Engineer: The starting design is an 80-residue minibinder against the [ribosomal protein bS18]-alanine N-acetyltransferase of Loigolactobacillus.

Target: MVFYFPTKTDLVAHAAKLSKACFQLCEASYQFGSPWSQTSFQENMQTDYQFYGFLKLNGRLVGFVSYTKLFAELEITNLAIHRDFQRQGLAWALWQRLLARQTEACRFLLEVRGTNLAAQQLYQKLGFQLLTQRKAYYANPTEDALVMEKYWQGR

Starting binder: RFIARIDSLDEIAAALYRLFQGQGDPVNAEKAREVRSMSPEEKRVRLKVLLQDQLRHDRENGNPDYPIVKDIYEQFKRIP

Predicted complex (target, then binder):
């Protein structure tokens, strides 16, 4: 398996192709479809302080993580594995690679639907803890978000 | 224009704080509050990211406050 964390310059240069791949993966893998449009993925890839890590298996894109990094705080905006490759430790492997890239102490934050028990259990295994909730944060359907956090000492 | 004229980054932060408090969003409310102690350059970066993320989220989820956030962002862009 191959991990690819592009530079911002490379991410911007390939944003049209990568945004399509991210959108298609999310459409195939989330219960309620992709949380973002393909246009939103592309705009996000072209926005400062937004970063992506990709996981390829046998040349196929099978997962990605997207995050905002400002100083010592990372907000995970997406962590997705293609549904045909789930439950094989690939989310864990991608997460470990993101952690290994953080050499300084930092704080991670994320949101998850209150009904997404599988993702909540994964994040708890990754060391995230419930912090708070955001009311009616999601749509289609309307649902609260659970906000989870993790502190990292740095590698 | 959905809100009064804003002429400073601190007023952008104050408008966002009130909005996020009203939405029951303590994480974003705290982000808006804490920028007051930062340098002007860091304040601008953090407010820009906060606004861009909120606009994307509100557009994707059909949030009725989207026009208010958009007005704040347009005013943010005019602050020298």
């Amino acid at each position: 398996m191959v991990f690819y964390f592009p530079t911002k310059t490379d991410l911007v240069a390939h944003a049209a192709k990568l945004s399509k791949a991210c959108f298609q993966l999310c459409e195939a893998s989330y219960q309620f479809g992709s949380p973002w449009s393909q246009t939103s993925f592309q705009e996000n890839m072209q926005t400062d302080y937004q970063f992506y890590g990709f996981l390829k298996l046998n040349g196929r894109l099978v997962g990605f993580v997207s995050y905002t990094k400002l100083f010592a705080e990372l907000e995970i905006t997406n962590l997705a594995i293609h549904r045909d490759f789930q439950r094989q430790g690939l989310a864990w492997a991608l997460w470990q690679r993101l952690l290994a890239r953080q050499t300084e102490a930092c704080r991670f934050l994320l949101e998850v639907r209150g009904t997404n028990l599988a993702a909540q259990q994964l994040y708890q295994k990754l060391g995230f803890q419930l912090l708070t909730q955001r009311k009616a944060y999601y749509a289609n359907p309307t649902e609260d978000a659970l906000v989870m956090e993790k502190y990292w000492q740095g590698r | 224009r959905f809100i009064a004229r804003i002429d400073s980054l601190d007023e952008i932060a104050a408008a966002l704080y009130r909005l996020f408090q009203g939405q029951g969003d303590p994480v974003n409310a705290e982000k808006a509050r804490e920028v007051r102690s930062m340098s002007p350059e860091e304040k601008r970066v953090r407010l820009k990211v906060l606004l861009q993320d909120q606009l994307r989220h509100d557009r994707e989820n059909g949030n009725p406050d989207y026009p208010i956030v958009k007005d704040i962002y347009e005013q943010f862009k005019r602050i020298p």

How does it sit?

Analyst: All structures and outcomes here are computed by comparing modelled interfaces, and none is measured. Most contacts come from the binder's helix 3. At one end, its E42, V45, R46 and V49 lie against a patch formed by target Y49, L70 and F71. Further along, its R56, R59 and E60 meet target W36, S37, S40 and E43, while its H57 and N61 reach the target loop from Y137 to A139. Around helix 2, binder D25 pairs with target R134, and binder K31 with target E75. The best design so far is the template for each mutant.

Engineer: What does R36P do in the binder's helix 2?

Analyst: Predicted binding is improved, and this mutant becomes the template. Neither arginine nor proline touches the target consistently. Elsewhere, binder G24 gains a backbone hydrogen bond with target K135, binder K31 a salt bridge with target E73, and binder V45 contact with target L70. Proline restricts the backbone, so it may adjust how the binder sits.

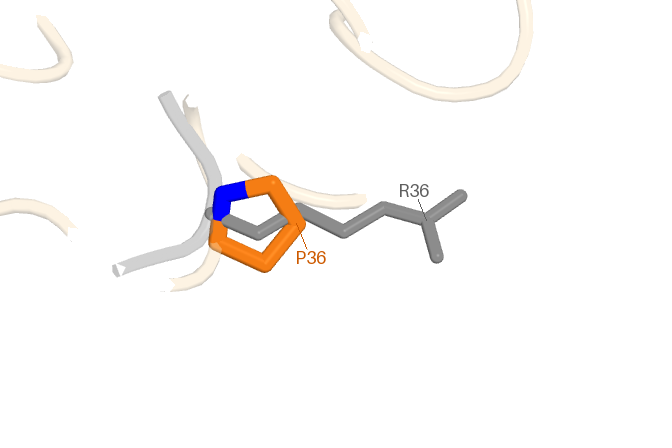
Binder replacement R36P, with no target residue near enough to draw; close-ups show old side chains in gray, new ones in orange and target residues in blue. The close-ups each come from a single predicted structure, whose polar contacts are dashed; the text follows the consensus of the predictions, so the two can differ.

Engineer: And E42D/D53N, both in helix 3?

Analyst: This pair strengthens predicted binding and is carried forward. Binder D42 rests on target F71 as the glutamate does. Binder D53 hydrogen-bonds to target Q50 but sits near the like charge of target E75. The neutral N53 keeps that bond and adds one to target T68. Relief of repulsion plausibly outweighs a few contacts lost elsewhere, though neither replacement is tested alone.

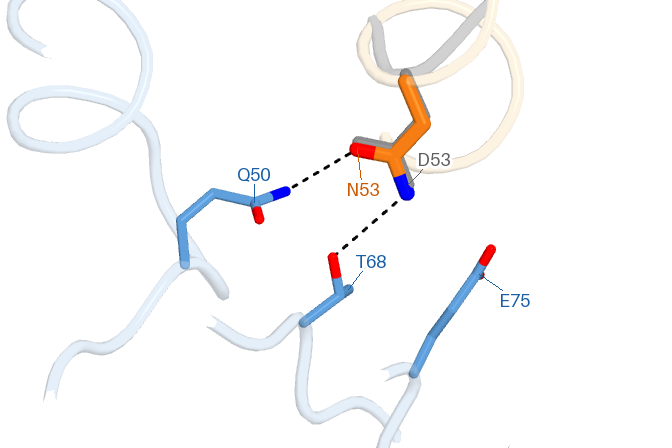
Binder D53N with target Q50, T68 and E75.

Engineer: How does K31L/E60D fare?

Analyst: Predicted binding is reduced. Leucine cannot reproduce binder K31's salt bridges to target E73 and E75, and only grazes E73. The shorter binder D60 still bonds to target S40 and the S37 backbone, but gives up the S37 side-chain bond and the packing against W36 and S40. Either loss could be responsible.

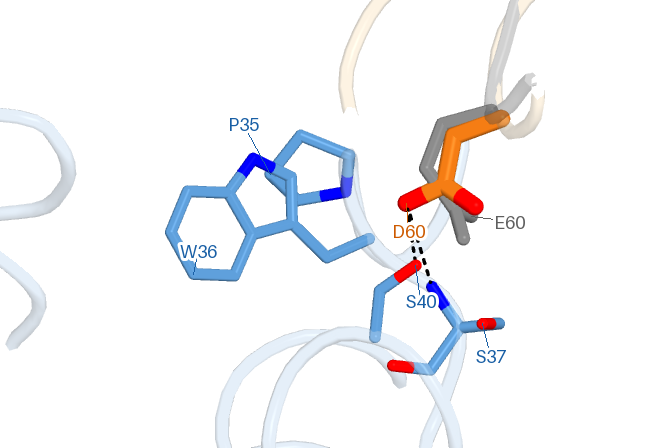
Binder E60D with target P35, W36, S37 and S40.

Engineer: What about V49I/H57Y/R59F?

Analyst: Predicted binding is far weaker, with no reliable placement of the binder from which to read new contacts. In the template, binder V49 nestles against target Y49 and L70, binder H57 bonds to the backbone of target Y137, and binder R59 engages target S40 and E43. Added bulk or lost polar bonds might explain it, but the causes cannot be separated.

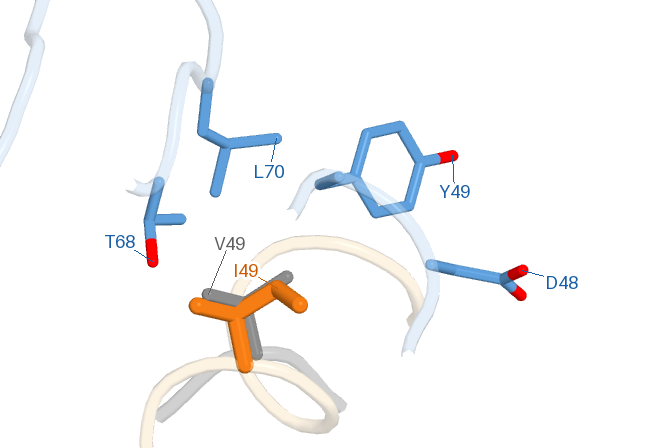
Binder V49I with target D48, Y49, T68 and L70.

Engineer: What happens with G24F/D25R/V49E?

Analyst: Predicted binding is sharply reduced, and the model again cannot settle on a position for the binder. Binder R25 would put a positive charge where aspartate pairs with target R134, and binder E49 would bring a charge to the largely nonpolar target Y49 and L70. Binder F24 also makes a flexible loop position bulky. These are chemical inferences only.

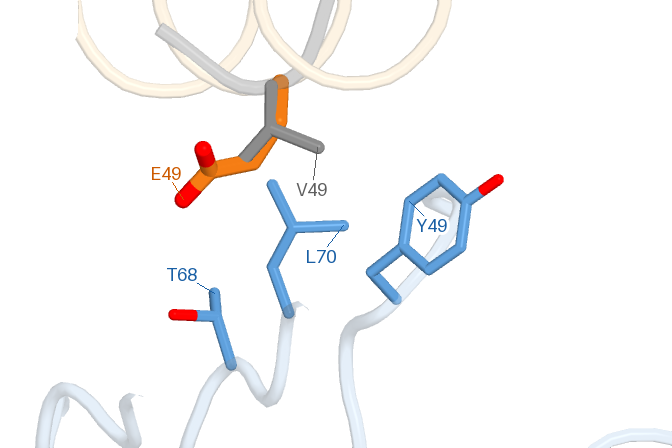
Binder V49E with target Y49, T68 and L70.

Engineer: Take G24H/R59L.

Analyst: The mutant has weaker predicted binding. Binder H24 leans on target K135, which glycine only brushes, but binder L59 loses the arginine's hydrogen bond to target S40 and salt bridge to E43. Binder R56 takes up those partners, while binder E60 loses part of its hold on target S37 and S40. The disturbance of this polar cluster is a likely cost.

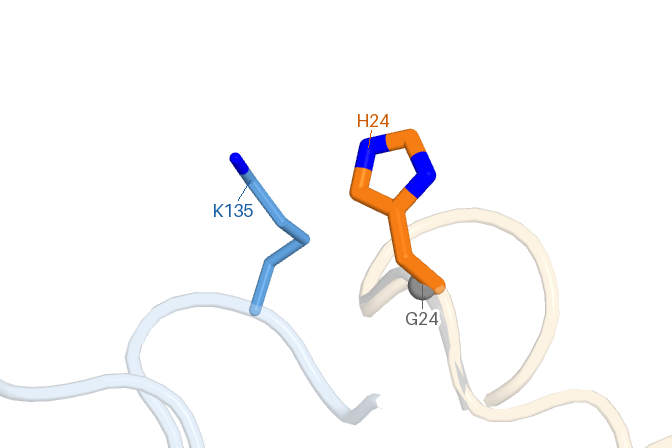
Binder G24H with target K135.

Engineer: What comes of D7K/R18D/E60D?

Analyst: Predicted binding is reduced. Binder positions 7 and 18 have no lasting target contact before or after. Binder D60 keeps only the bond to target S40, letting go of W36 and S37. Both mutants carrying E60D suggest that glutamate's reach matters, although the charge reversals could act indirectly here.

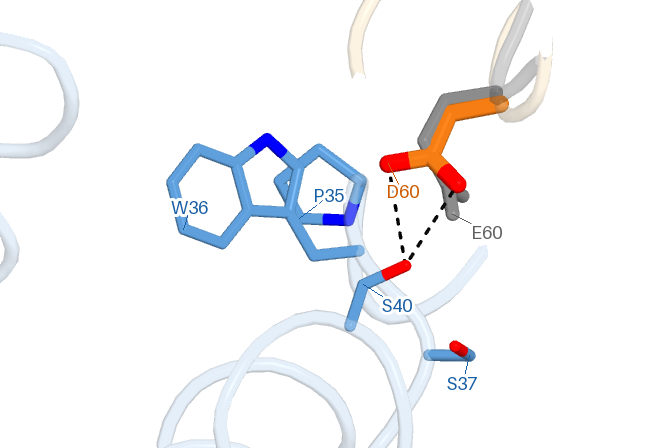
Binder E60D with target P35, W36, S37 and S40.

Engineer: And Q52T alone?

Analyst: Predicted binding is essentially unchanged, so the template stays. Either side chain only skims target T47, leaving little to gain or lose.

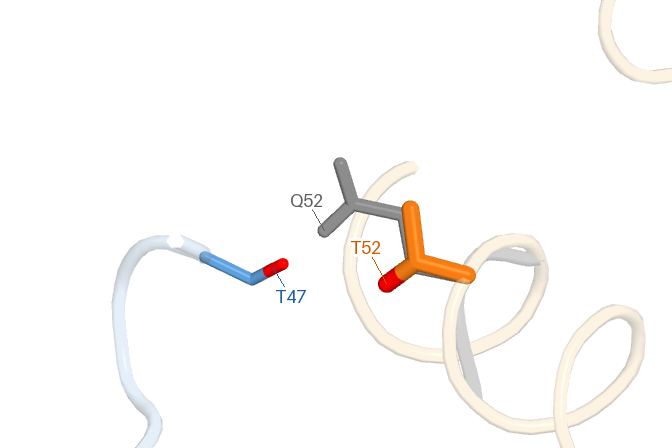
Binder Q52T with target T47.

Engineer: What does R56I do?

Analyst: It leaves predicted binding about the same and is not kept. Binder I56 lies against target W36, like the arginine, and also reaches N44. Binder G24 regains its backbone bond to target K135, and binder Q52 settles against target T47, without a clear benefit. The charge at binder position 56 appears dispensable.

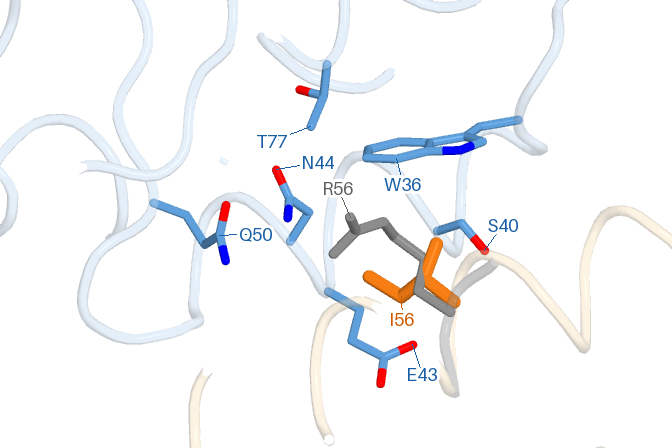
Binder R56I with target W36, S40, E43, N44, Q50 and T77.

Engineer: How about M38R/V49N?

Analyst: Predicted binding is much weaker. Binder position 38, in a loop, contacts target F71 with either side chain. Binder N49 keeps target L70 but loses target Y49. Nearby, binder K48 loses its salt bridge to target D48, and binder N53 its bonds to target Q50 and T68. A polar amide probably suits this patch poorly, though M38R may contribute.

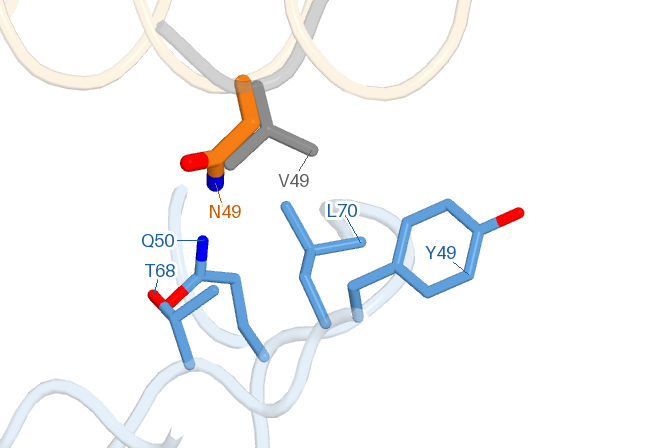
Binder V49N with target Y49, Q50, T68 and L70.

Engineer: What is the effect of V27L/H57L?

Analyst: It weakens predicted binding. Binder L27 makes firmer contact with target L109 than valine does. Binder L57 still lies against target Y137, but its side chain cannot hydrogen-bond to the backbone there. Binder N61 switches its backbone partner from target A139 to Y137, and binder N53 loses target T68. The added packing may not repay the disrupted polar contacts.

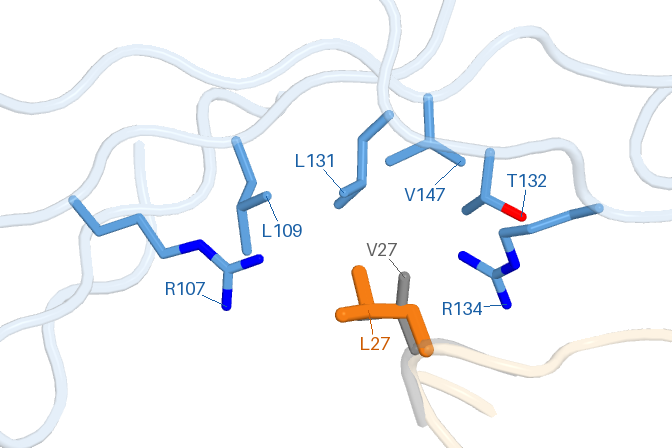
Binder V27L with target R107, L109, L131, T132, R134 and V147.

Engineer: And R56M?

Analyst: There is no appreciable change in predicted binding, and the template stands. Methionine spreads across target W36, S40 and N44, whereas arginine rests on W36. As with isoleucine, broader contact does not by itself bring an advantage.

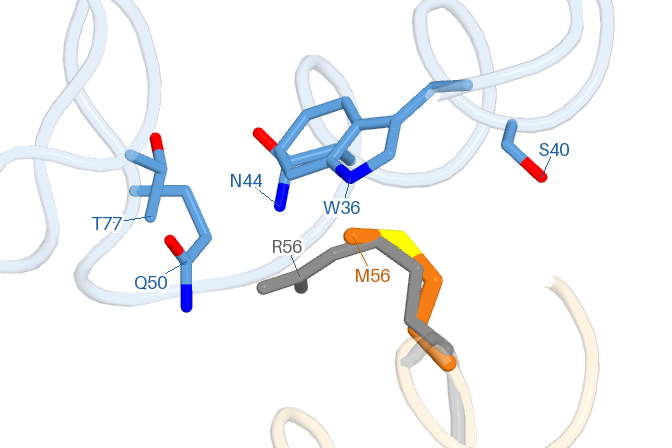
Binder R56M with target W36, S40, N44, Q50 and T77.

Engineer: Where does D42R/V49A/E60Q lead?

Analyst: To a large reduction in predicted binding. Binder R42 still meets target F71. The small binder A49 retains target L70 but loses target Y49, and binder N53 again loses its bonds to target Q50 and T68. Binder Q60 bonds to target W36 and S40 but no longer to S37. The echo of V49N suggests that valine helps seat this stretch of helix, although it is never replaced alone.

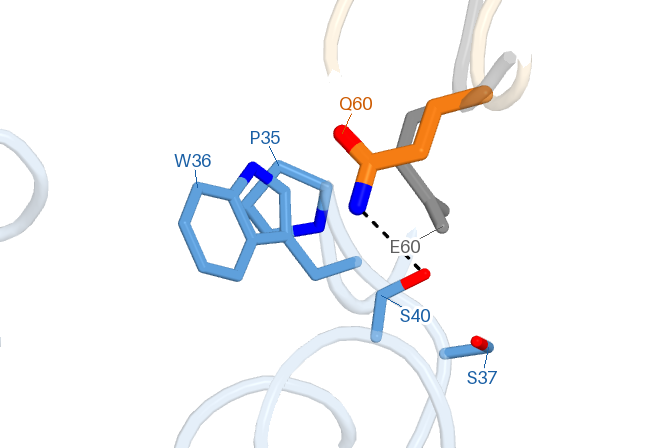
Binder E60Q with target P35, W36, S37 and S40.

Engineer: What about N53L by itself?

Analyst: Predicted binding is weaker. Leucine touches target T68 but cannot make asparagine's hydrogen bonds to target Q50 and T68. Since leucine is also uncharged, avoiding repulsion from target E75 seems insufficient: the site appears to favor a neutral side chain that can hydrogen-bond.

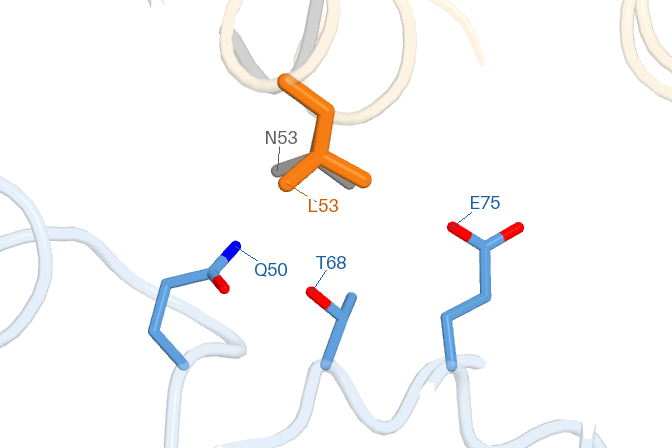
Binder N53L with target Q50, T68 and E75.

Engineer: How does Q23T/K48Y/I68Y compare?

Analyst: Predicted binding is effectively unchanged, and none of these is kept. Binder Y48 trades lysine's salt bridge to target D48 for packing across target T47, D48 and Y49. Binder T23 drops a faint contact with target K135, and binder position 68 stays out of contact. Elsewhere, binder K31 loses target E75 and binder N53 loses target T68, so gains and losses may cancel.

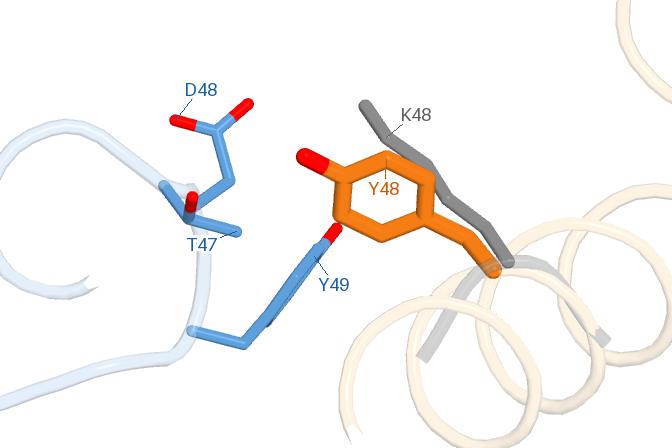
Binder K48Y with target T47, D48 and Y49.

Engineer: And V45A/K48Y/R56I?

Analyst: Predicted binding is stronger, making this the new template. Binder A45 still touches target Y49 and L70 despite its size. Binder Y48 again covers target T47, D48 and Y49, and binder I56 meets target W36 and S40. Binder R46 gains contact with target L70 and a salt bridge to E73, while binder V49 reaches target T68. Alanine may let the helix settle more snugly. Still, V45A is never isolated, and the other replacements appear earlier without a gain, so the credit belongs to the combination.

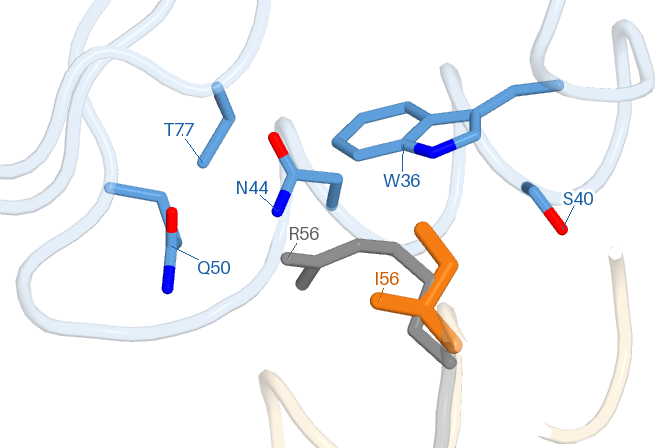
Binder R56I with target W36, S40, N44, Q50 and T77.

Engineer: What does K31R do on that template?

Analyst: Predicted binding stays about level, and lysine is retained. Arginine forms the same salt bridges to target E73 and E75, with small packing shifts at binder A45 and I56. Either positive side chain seems to serve.

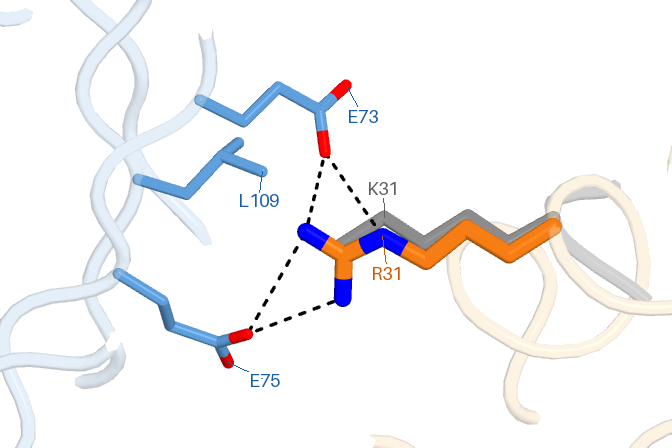
Binder K31R with target E73, E75 and L109.

Engineer: Which design is best overall?

Analyst: The one carrying R36P/E42D/V45A/K48Y/D53N/R56I. Its predicted binding is far stronger than the starting design's, and its interface is modelled with confidence.

Final binder: RFIARIDSLDEIAAALYRLFQGQGDPVNAEKAREVPSMSPEDKRARLYVLLQNQLIHDRENGNPDYPIVKDIYEQFKRIP

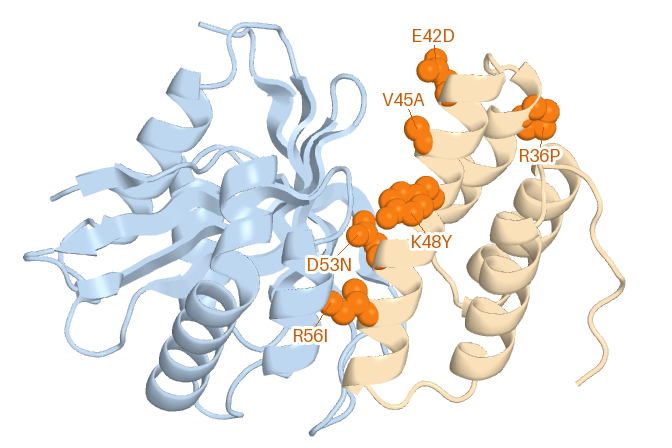
The final complex, with the target pale blue, the binder pale orange and side chains that differ from the start as orange spheres.

Engineer: What does this target want from a binder?

Analyst: The predictions favor a helix that joins close packing to well-matched polar contacts. At the target's Y49 and L70 patch, that means valine at binder position 49, flanked by the combination of a small A45 and an aromatic Y48, with isoleucine at 56 against target W36. Binder position 53 suits a neutral amide that bonds to target Q50.

The favored polar contacts are binder H57 and N61 to the backbone of target Y137 and A139, binder R59 to target S40 and E43, and a full-length glutamate at binder 60 to target S37 and S40. Charges should complement the target, with lysine or arginine at binder 31 facing E73 and E75, binder R46 facing E73, and binder D25 facing R134. Away from the contacts, proline is favored at binder 36, while binder 52 and 56 tolerate some variety.

The predictions argue against an acid beside target E75, shortening binder E60, replacing binder V49, and trading the polar side chains at binder 31, 53, 57 or 59 for hydrophobic ones. Among these warnings, only the one against N53L rests on a single replacement, so the others are less certain.